The site on ribosomal protein L7Ae considered here posed a problem of mixed chemistry. Aliphatic side chains and exposed loop backbone lay among acidic and basic residues, so a binder had to cover nonpolar surface without leaving polar groups stripped of water and unpartnered.

Target sequence: MNNDQHPLLGALGLCRKAGKLLHGYDRVQENALRGKVALVLLTSDASERTVSHMKDACDGIVACEQMPLTSADLAMLTPKPAAVFGVTDEHLAQLCAKYL

Starting nanobody (VHH): EVQLVESGGGLVQPGGSLRLSCAASGFTFSNAIMGWFRQAPGQEREFVAWINPDGGRTYYSDSAKGRFTISRDNAKNTVYLQMNSLKPEDTGVYFCAKPQPGRRFKFGEFSWGQGTQVTVSS

A model of the two together, with the target as the first chain:
């Protein structure tokens, strides 16, 4: 109920519609290390290992933030459940950041 | 000013090895993540490897895993790339990279050296 109206979900929906949303650990990490991601977002239910490893990989390269949404909250945005997302547009990343 | 100077490139036969070096100055080297990228003619510059400041964690592209090793010597302000089992597709200009200071919610930008040419005979 509350997550259906969370503004971050709307912002991520805009990212997807614009073709500016990556998902999945490996794909997001590789693009982040290439400098092609403006913001990495981790679901609130991402495992401790996933959070630690992604934050380490991103440290000094790109912002990596945990968001107040679970992978289930975001399930409609991806063909499979994902705990790691990458926003590939600087303006859309700033929009998403407003709701963190 | 950040300066990155690559060396160690050259011509090598397939299956051969090269060790690249990057001498760094103009920043506190031991606090910086350091990396290598490469660029083949007509291609975008592509990620090869990153290494964390203390050398404890390394990250590789799929094409580099198992063949290339990034390392660093913080006493010498130098980062290395050991390249083994070289293939013709590894041919390109190899660049040492350092992330620029953080920009909130922006693409990563990097300081680059001038590059060193690696040619695997083809």
């Amino acid at each position: 109920m509350n997550n259906d109206q969370h503004p971050l979900l709307g912002a991520l929906g805009l990212c997807r519609k614009a073709g500016k949303l990556l998902h999945g650990y490996d794909r997001v990490q590789e693009n982040a290390l290439r400098g092609k991601v403006a913001l990495v977002l981790l679901t609130s239910d991402a495992s401790e290992r996933t959070v630690s490893h992604m934050k380490d990989a991103c440290d000094g390269i790109v912002a990596c933030e945990q968001m107040p949404l679970t992978s289930a909250d975001l399930a409609m945005l991806t063909p499979k459940p994902a705990a790691v997302f990458g926003v590939t547009d600087e303006h859309l990343a700033q929009l998403c950041a407003k709701y963190l | 000013e950040v300066q990155l100077v690559e060396s160690g490139g050259g011509l090598v036969q397939p299956g051969g090895s090269l060790r690249l070096s990057c001498a760094a100055s103009g920043f506190t080297f031991s606090n910086a993540i350091m990396g290598w990228f490469r660029q083949a003619p007509g291609q975008e510059r592509e990620f090869v490897a990153w290494i964390n400041p203390d050398g404890g964690r390394t990250y590789y592209s799929d094409s580099a895993k198992g063949r290339f090793t990034i390392s660093r010597d913080n006493a010498k302000n130098t980062v290395y790339l050991q390249m083994n089992s070289l293939k013709p597709e590894d041919t390109g200009v190899y660049f040492c990279a350092k992330p620029q200071p953080g920009r909130r919610f922006k693409f990563g930008e990097f300081s680059w050296g001038q590059g060193t040419q690696v040619t695997v005979s083809s």

All structures and effects on binding described here were predicted by computation, not measured. Residues are numbered sequentially along each chain, not by an antibody scheme. Each mutant was made from, and compared with, the best design up to that point, called the parent sequence.

## Mutant 1: F110W

F110W, in CDR3, decreased predicted affinity. The phenylalanine had rested against target R34 and G35, whereas tryptophan kept only G35. The larger ring probably could not settle against the end of that helix in the same way.

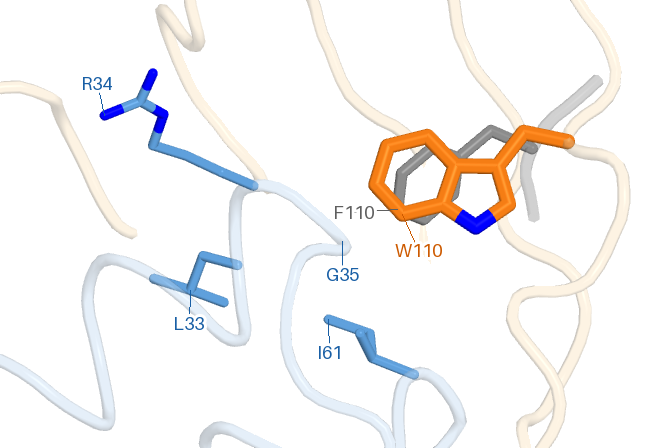
F110W beside target L33, R34, G35 and I61, with the old side chain in gray, the new one in orange and target residues in blue. The close-ups each come from a single predicted structure, whose polar contacts are dashed; the text goes by what most predictions agree on, which may be fewer bonds.

## Mutant 2: R57S, F105Y, F107G

Combining R57S in CDR2 with F105Y and F107G in CDR3 gave a large predicted loss. In the parent sequence, R57 formed a salt bridge with target D56, while the two phenylalanines covered nonpolar surface around target L39 and V37. The mutant could not be placed reliably on the target, and the loss could not be assigned to one substitution.

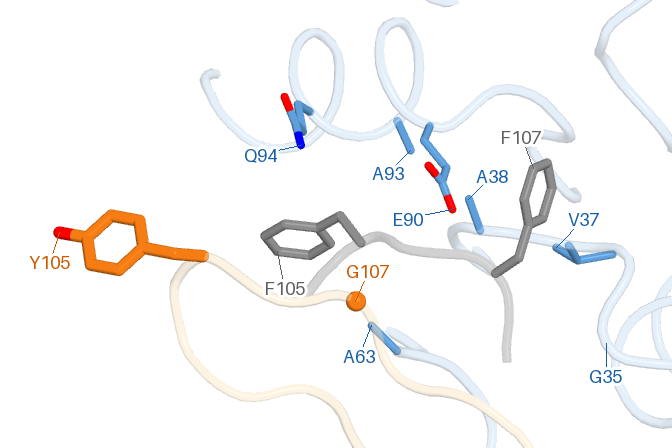
F107G and F105Y laid onto the earlier pose, near target V37, A38, A63, E90 and A93.

## Mutant 3: F107Y

F107Y was computed to be unfavorable. Binder F107 had contacted target K36, V37, A38, T88 and E90, with a backbone hydrogen bond to E90. Tyrosine lay against target G35, K36 and V37 and lost that bond, suggesting that the hydroxyl displaced the ring. A new backbone hydrogen bond between binder G108 and target G35 did not compensate.

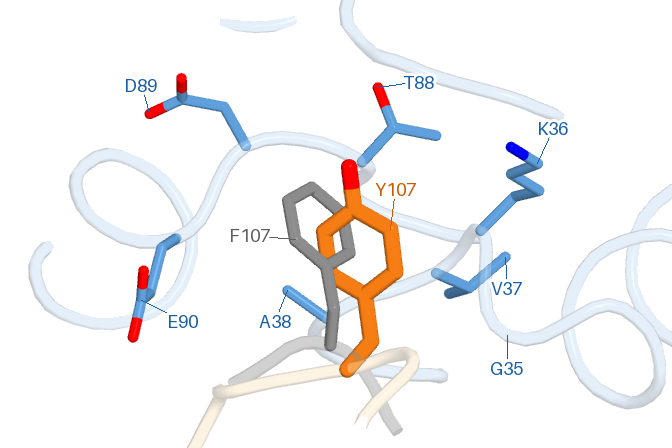
F107Y among target G35, K36, V37, A38, T88 and E90.

## Mutant 4: F105Y

On its own, F105Y increased predicted affinity, and it entered the parent sequence. The ring stayed on target L39, A63, A93 and A97, and now also reached E65 with a hydrogen bond. The likely benefit was that tyrosine preserved the nonpolar packing while offering a donor to a carboxylate at the edge of the patch.

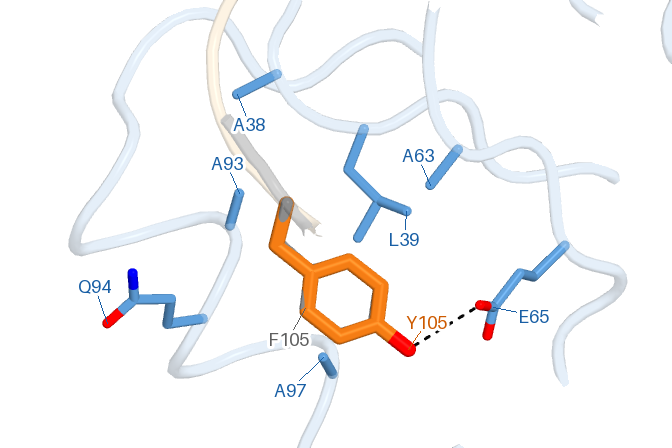
F105Y with target L39, A63, E65, A93 and A97.

## Mutant 5: W50K, Y105R, K106M

W50K in CDR2, together with Y105R and K106M in CDR3, was predicted to impair binding severely. Binder W50 had covered target L33 and I61, Y105 the patch beside target E65, and K106 had leaned on target E90. No dependable bound structure emerged. Exchanging two aromatic rings for flexible cations may have cost too much packing, although the substitutions were not separated.

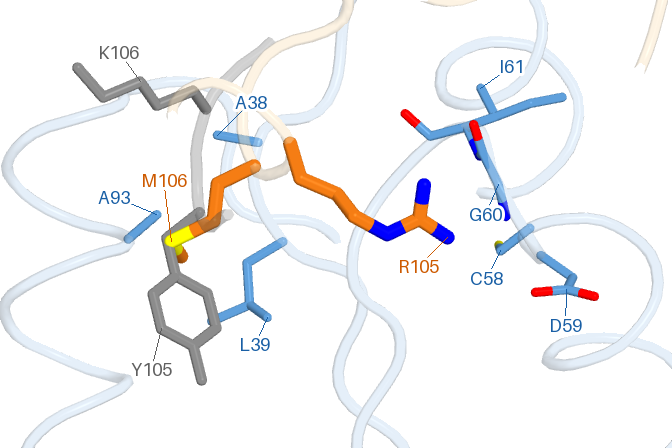
Y105R and K106M laid onto the earlier pose, with target A38, L39, G60, I61 and A93.

## Mutant 6: K106R

K106R left predicted affinity essentially unchanged and was not carried forward. Arginine lay against target E90 just as lysine had. Both are long and positively charged, and they appeared interchangeable beside this acidic residue.

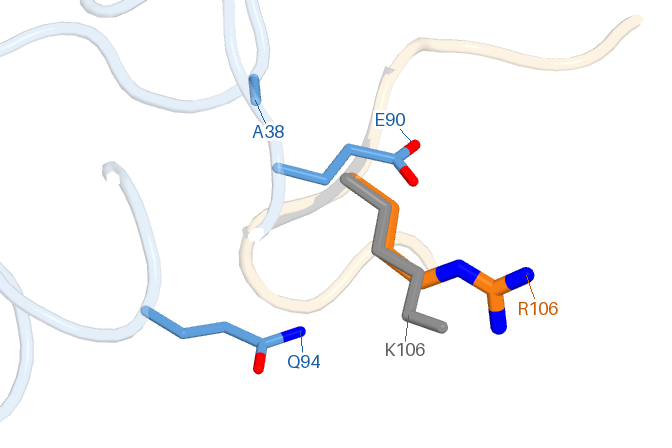
K106R near target A38, E90 and Q94.

## Mutant 7: K106Y, F107Y, G108H

The adjacent CDR3 substitutions K106Y, F107Y and G108H were computed to be highly unfavorable. Binder residue 107 left its place between target V37 and E90 for G60 and I61, while Y106 and H108 only grazed the target. Binder Y105 also lost target A93. The loop seemed to have been repositioned as a whole.

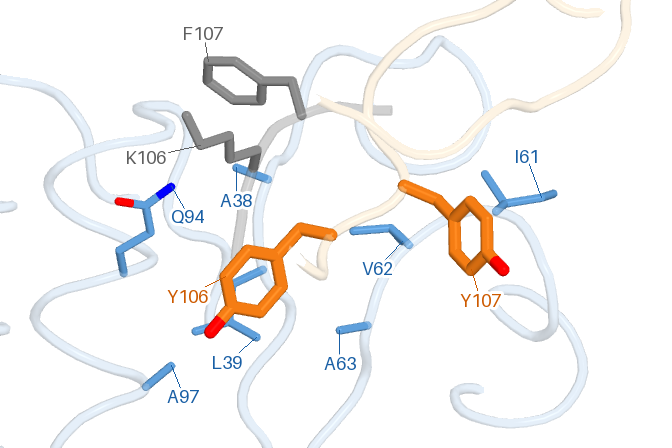
F107Y and K106Y near target A38, I61, V62, A63 and Q94, with the old binder laid onto the new pose.

## Mutant 8: F110H

Predicted affinity decreased sharply with F110H. The phenylalanine had contacted target G35 in the parent sequence, and the mutant had no trustworthy binding orientation. Along with F110W, this suggested a preference for a nonpolar ring of moderate size, though so modest a contact did not explain the scale of the loss.

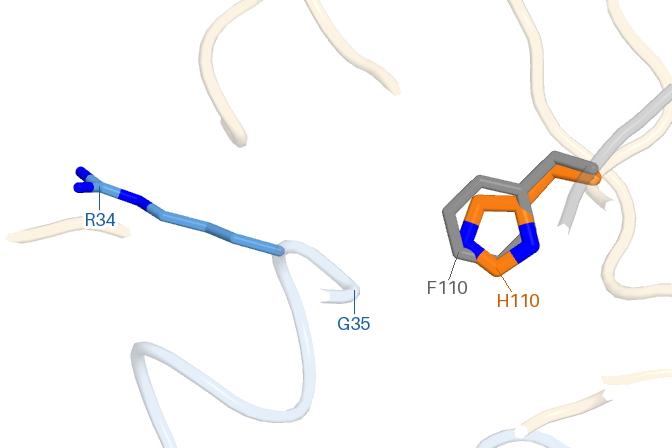
F110H beside target R34 and G35.

## Mutant 9: P99V

P99V, near the start of CDR3, produced a large predicted loss. Proline and valine both only brushed target G60 and I61, so the contacts offered no explanation. Removing proline's backbone restraint may have mattered in this particular loop sequence.

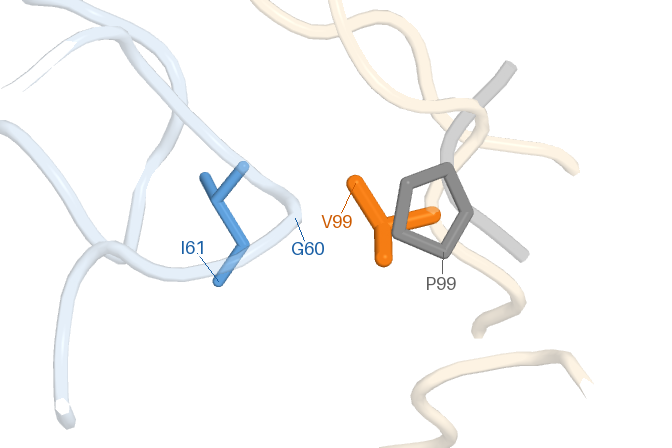
P99V near target G60 and I61.

## Mutant 10: F107H

F107H was predicted to impair binding. Histidine retained target V37, A38 and E90, including the backbone hydrogen bond to E90, and added a hydrogen bond to the backbone of T88. However, it gave up packing against target K36 and T88. The polar contact was apparently worth less than the coverage of a phenyl ring.

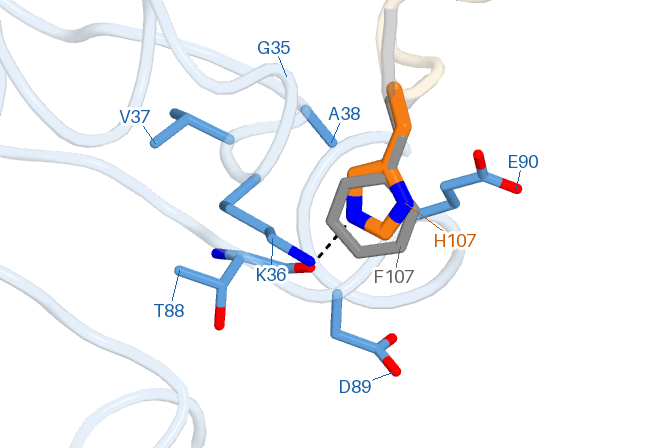
F107H among target K36, V37, A38, T88 and E90.

## Mutant 11: Y105G, F107G, G108A

Together, Y105G, F107G and G108A greatly decreased predicted affinity. Without the rings, binder residue 105 hardly reached the target and residue 107 kept only its backbone hydrogen bond to target E90. New contacts formed, including binder A108 against target I61, but probably could not replace so much aromatic surface. The effect of the alanine itself remained unresolved.

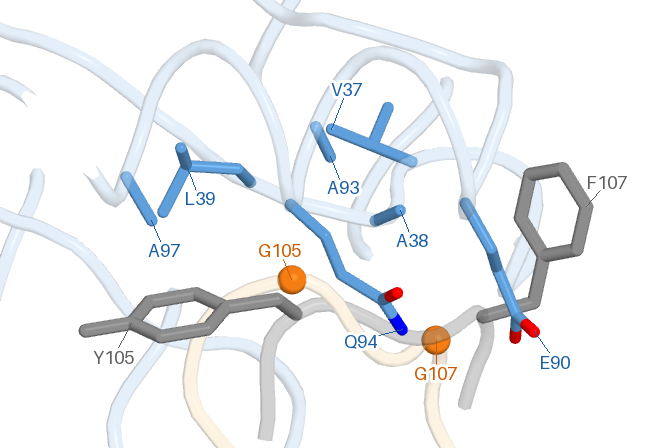
Y105G and F107G with target V37, A38, L39, E90, A93 and A97.

## Mutant 12: I33Y

In CDR1, I33Y was computed to be strongly unfavorable. Isoleucine had sat against target G60, while tyrosine instead contacted D59 and hydrogen-bonded to the backbone of D56. A compact aliphatic side chain may fit this target loop better than a long aromatic one, even when the latter finds a polar partner.

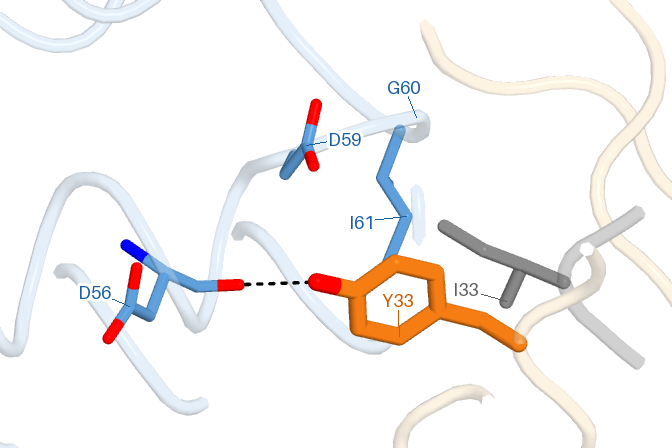
I33Y beside target D56, D59, G60 and I61.

## Mutant 13: F107W

A large predicted loss followed from F107W. Tryptophan still covered target K36, V37, A38 and T88, kept the backbone hydrogen bond to E90 and added a bond to the backbone of K36. It no longer packed against E90, but that hardly accounted for the outcome. Strain from accommodating the larger ring was one possibility.

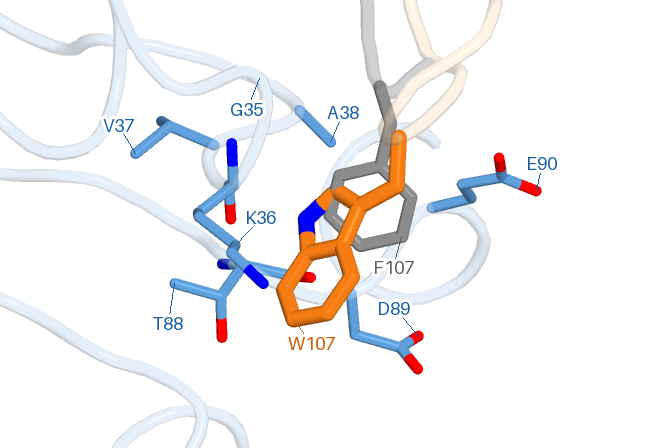
F107W among target K36, V37, A38, T88 and E90.

## Mutant 14: F107G

F107G alone was predicted to impair binding greatly. Glycine made only glancing contact with target G35, V37 and A38, and the hydrogen bond to E90 disappeared. The nanobody shifted, and its R57 lost packing against target D56. This implied that the phenyl ring helped position the binder well beyond CDR3.

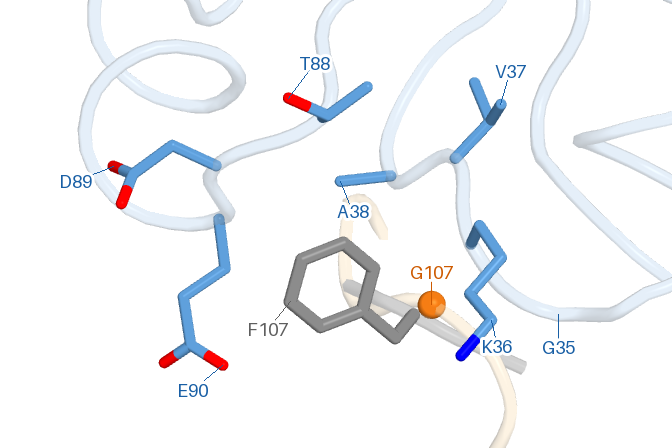
F107G with target G35, K36, V37, A38, T88 and E90.

## Mutant 15: K106Y

With K106Y, predicted affinity decreased steeply. Lysine had lain along target E90, but tyrosine went to G60, I61 and V62. Its neighbors were disturbed too: binder Y105 lost target A93, and binder F107 lost target K36 and V37. Since arginine was tolerated, a long cation here probably helped keep the flanking rings in register.

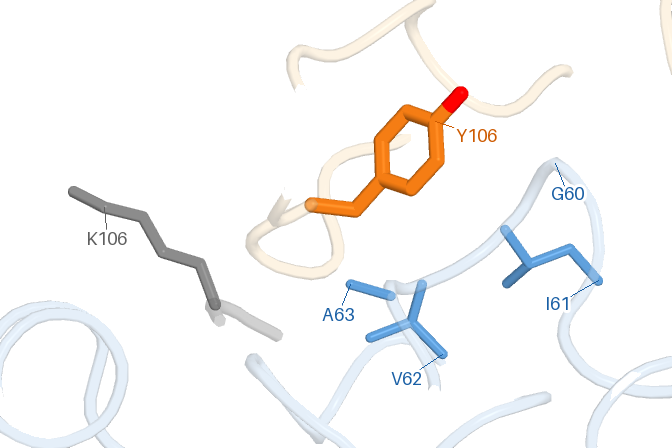
K106Y near target G60, I61, V62 and A63, with the old binder laid onto the new pose.

## Mutant 16: N31D, P99V, G108A

N31D in CDR1, with P99V and G108A in CDR3, gave a predicted gain, and all three joined the parent sequence. Binder A108 packed against target I61, which glycine had only skimmed. Binder residue 31 had no stable target contact before or after, and V99 remained marginal near target G60.

The added methyl group at 108 was a plausible contributor, but no mutant isolated it. P99V had been computed to be very unfavorable alone, so its cost was either outweighed or altered by the accompanying substitutions.

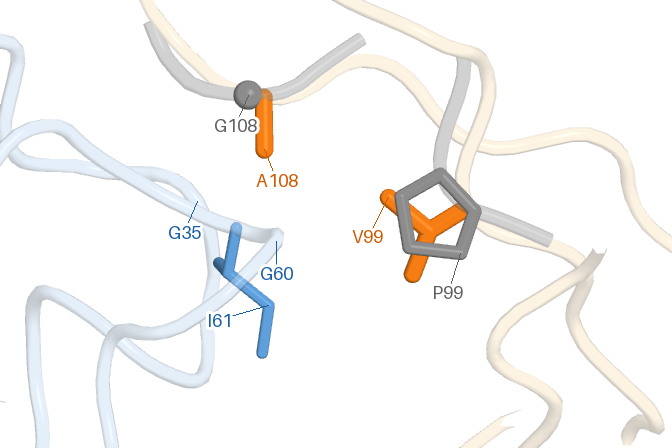
G108A and P99V near target G35, G60 and I61.

## Mutant 17: Y105H

Y105H brought a large predicted loss. In the parent sequence, tyrosine spanned target L39, A63, A93, Q94 and A97 and hydrogen-bonded to E65. With histidine, the placement of the nanobody became uncertain. The smaller, more polar ring was presumably a poor cover for a patch that had accepted both phenylalanine and tyrosine.

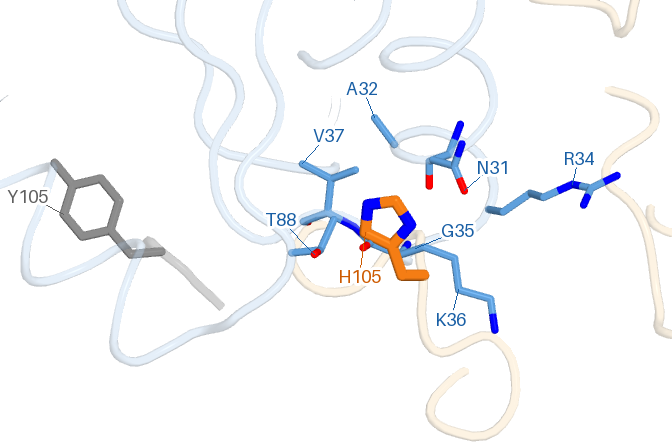
Y105H laid onto the earlier pose, with target R34, G35, K36, V37 and T88.

## Mutant 18: W50L, Y59V, A108V

W50L and Y59V in CDR2, combined with A108V in CDR3, were computed to be unfavorable. Binder L50 kept target I61 but lost both packing and a hydrogen bond with L33. Binder V59 still touched target A57 but lost D56 and the bond to the A57 backbone. Binder V108 stayed on target I61, while binder F110 came away from target R34 and G35. Removing the CDR2 hydrogen-bond donors was a possible cause, as was crowding in CDR3.

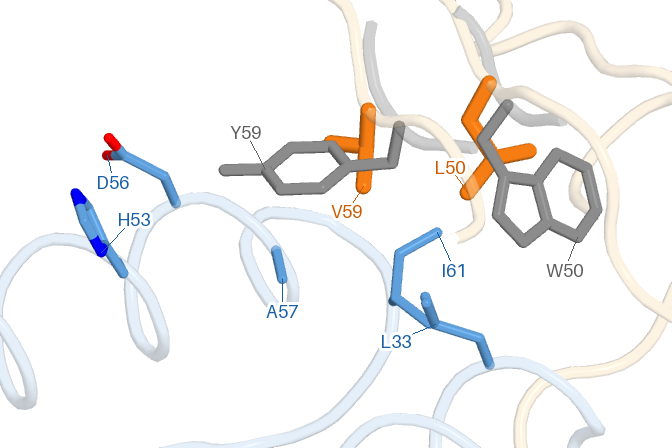
Y59V and W50L with target L33, D56, A57 and I61.

## Mutant 19: W50R

W50R was predicted to improve binding and was kept. Tryptophan had contacted target L33 and I61 and hydrogen-bonded to the L33 backbone. Arginine retained I61 and bonded instead to the backbone of target D56, A57 and D59. Binder Y59 gained target L33 and a hydrogen bond to Q29, although binder R57 and R104 lost their salt bridges to target D56 and E65, respectively.

Carbonyls exposed at the end of a helix suit a guanidinium group, which can donate in several directions. Leucine cannot donate and lysine lacks that spread, though both had been tried only alongside other substitutions.

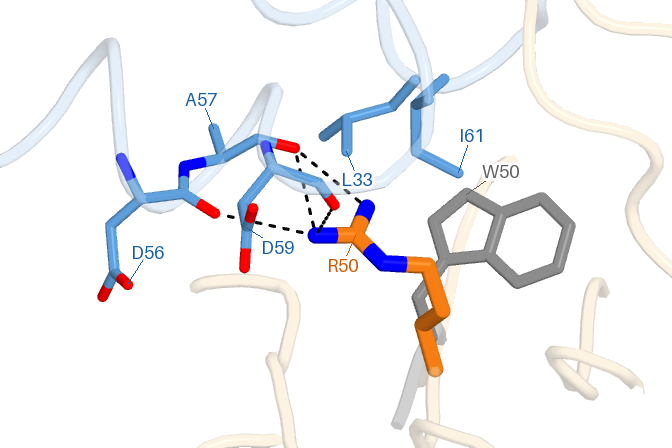
W50R with target L33, D56, A57, D59 and I61.

## The resulting design

Mutant 19 was the best design overall, with a large predicted gain over the starting nanobody and a confidently modelled interface. It carried N31D, W50R, P99V, F105Y and G108A.

Final sequence: EVQLVESGGGLVQPGGSLRLSCAASGFTFSDAIMGWFRQAPGQEREFVARINPDGGRTYYSDSAKGRFTISRDNAKNTVYLQMNSLKPEDTGVYFCAKVQPGRRYKFAEFSWGQGTQVTVSS

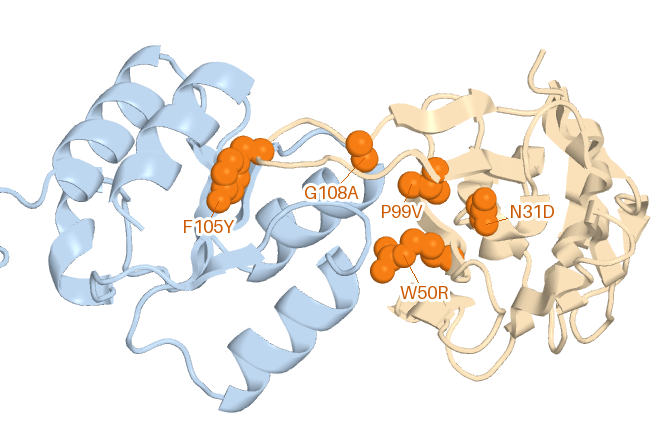
The final complex, with the target in pale blue, the binder in pale orange and side chains that differ from the start as orange spheres.

## What the target wants from a binder

The predictions favored two aromatic anchors in CDR3, each with its own requirement. Binder position 105 did best with tyrosine, covering the nonpolar patch around target L39 and bonding to E65. Position 107 did best with phenylalanine, between the target's K36–A38 and T88–E90 segments. Lysine or arginine suited position 106 beside target E90, and phenylalanine suited 110 against target R34 and G35.

Around the target's D56–I61 segment, the predictions favored arginine at binder position 50 as a donor to backbone carbonyls, and isoleucine over tyrosine at 33. Binder Y59 and A108 added packing there, though their support came only from combined substitutions.

The predictions argued against removing either anchor ring, placing histidine at 105, 107 or 110, enlarging F107 or F110, and putting tyrosine at 106. New hydrogen bonds accompanied predicted gains where nonpolar coverage was preserved, and did not rescue substitutions that gave it up.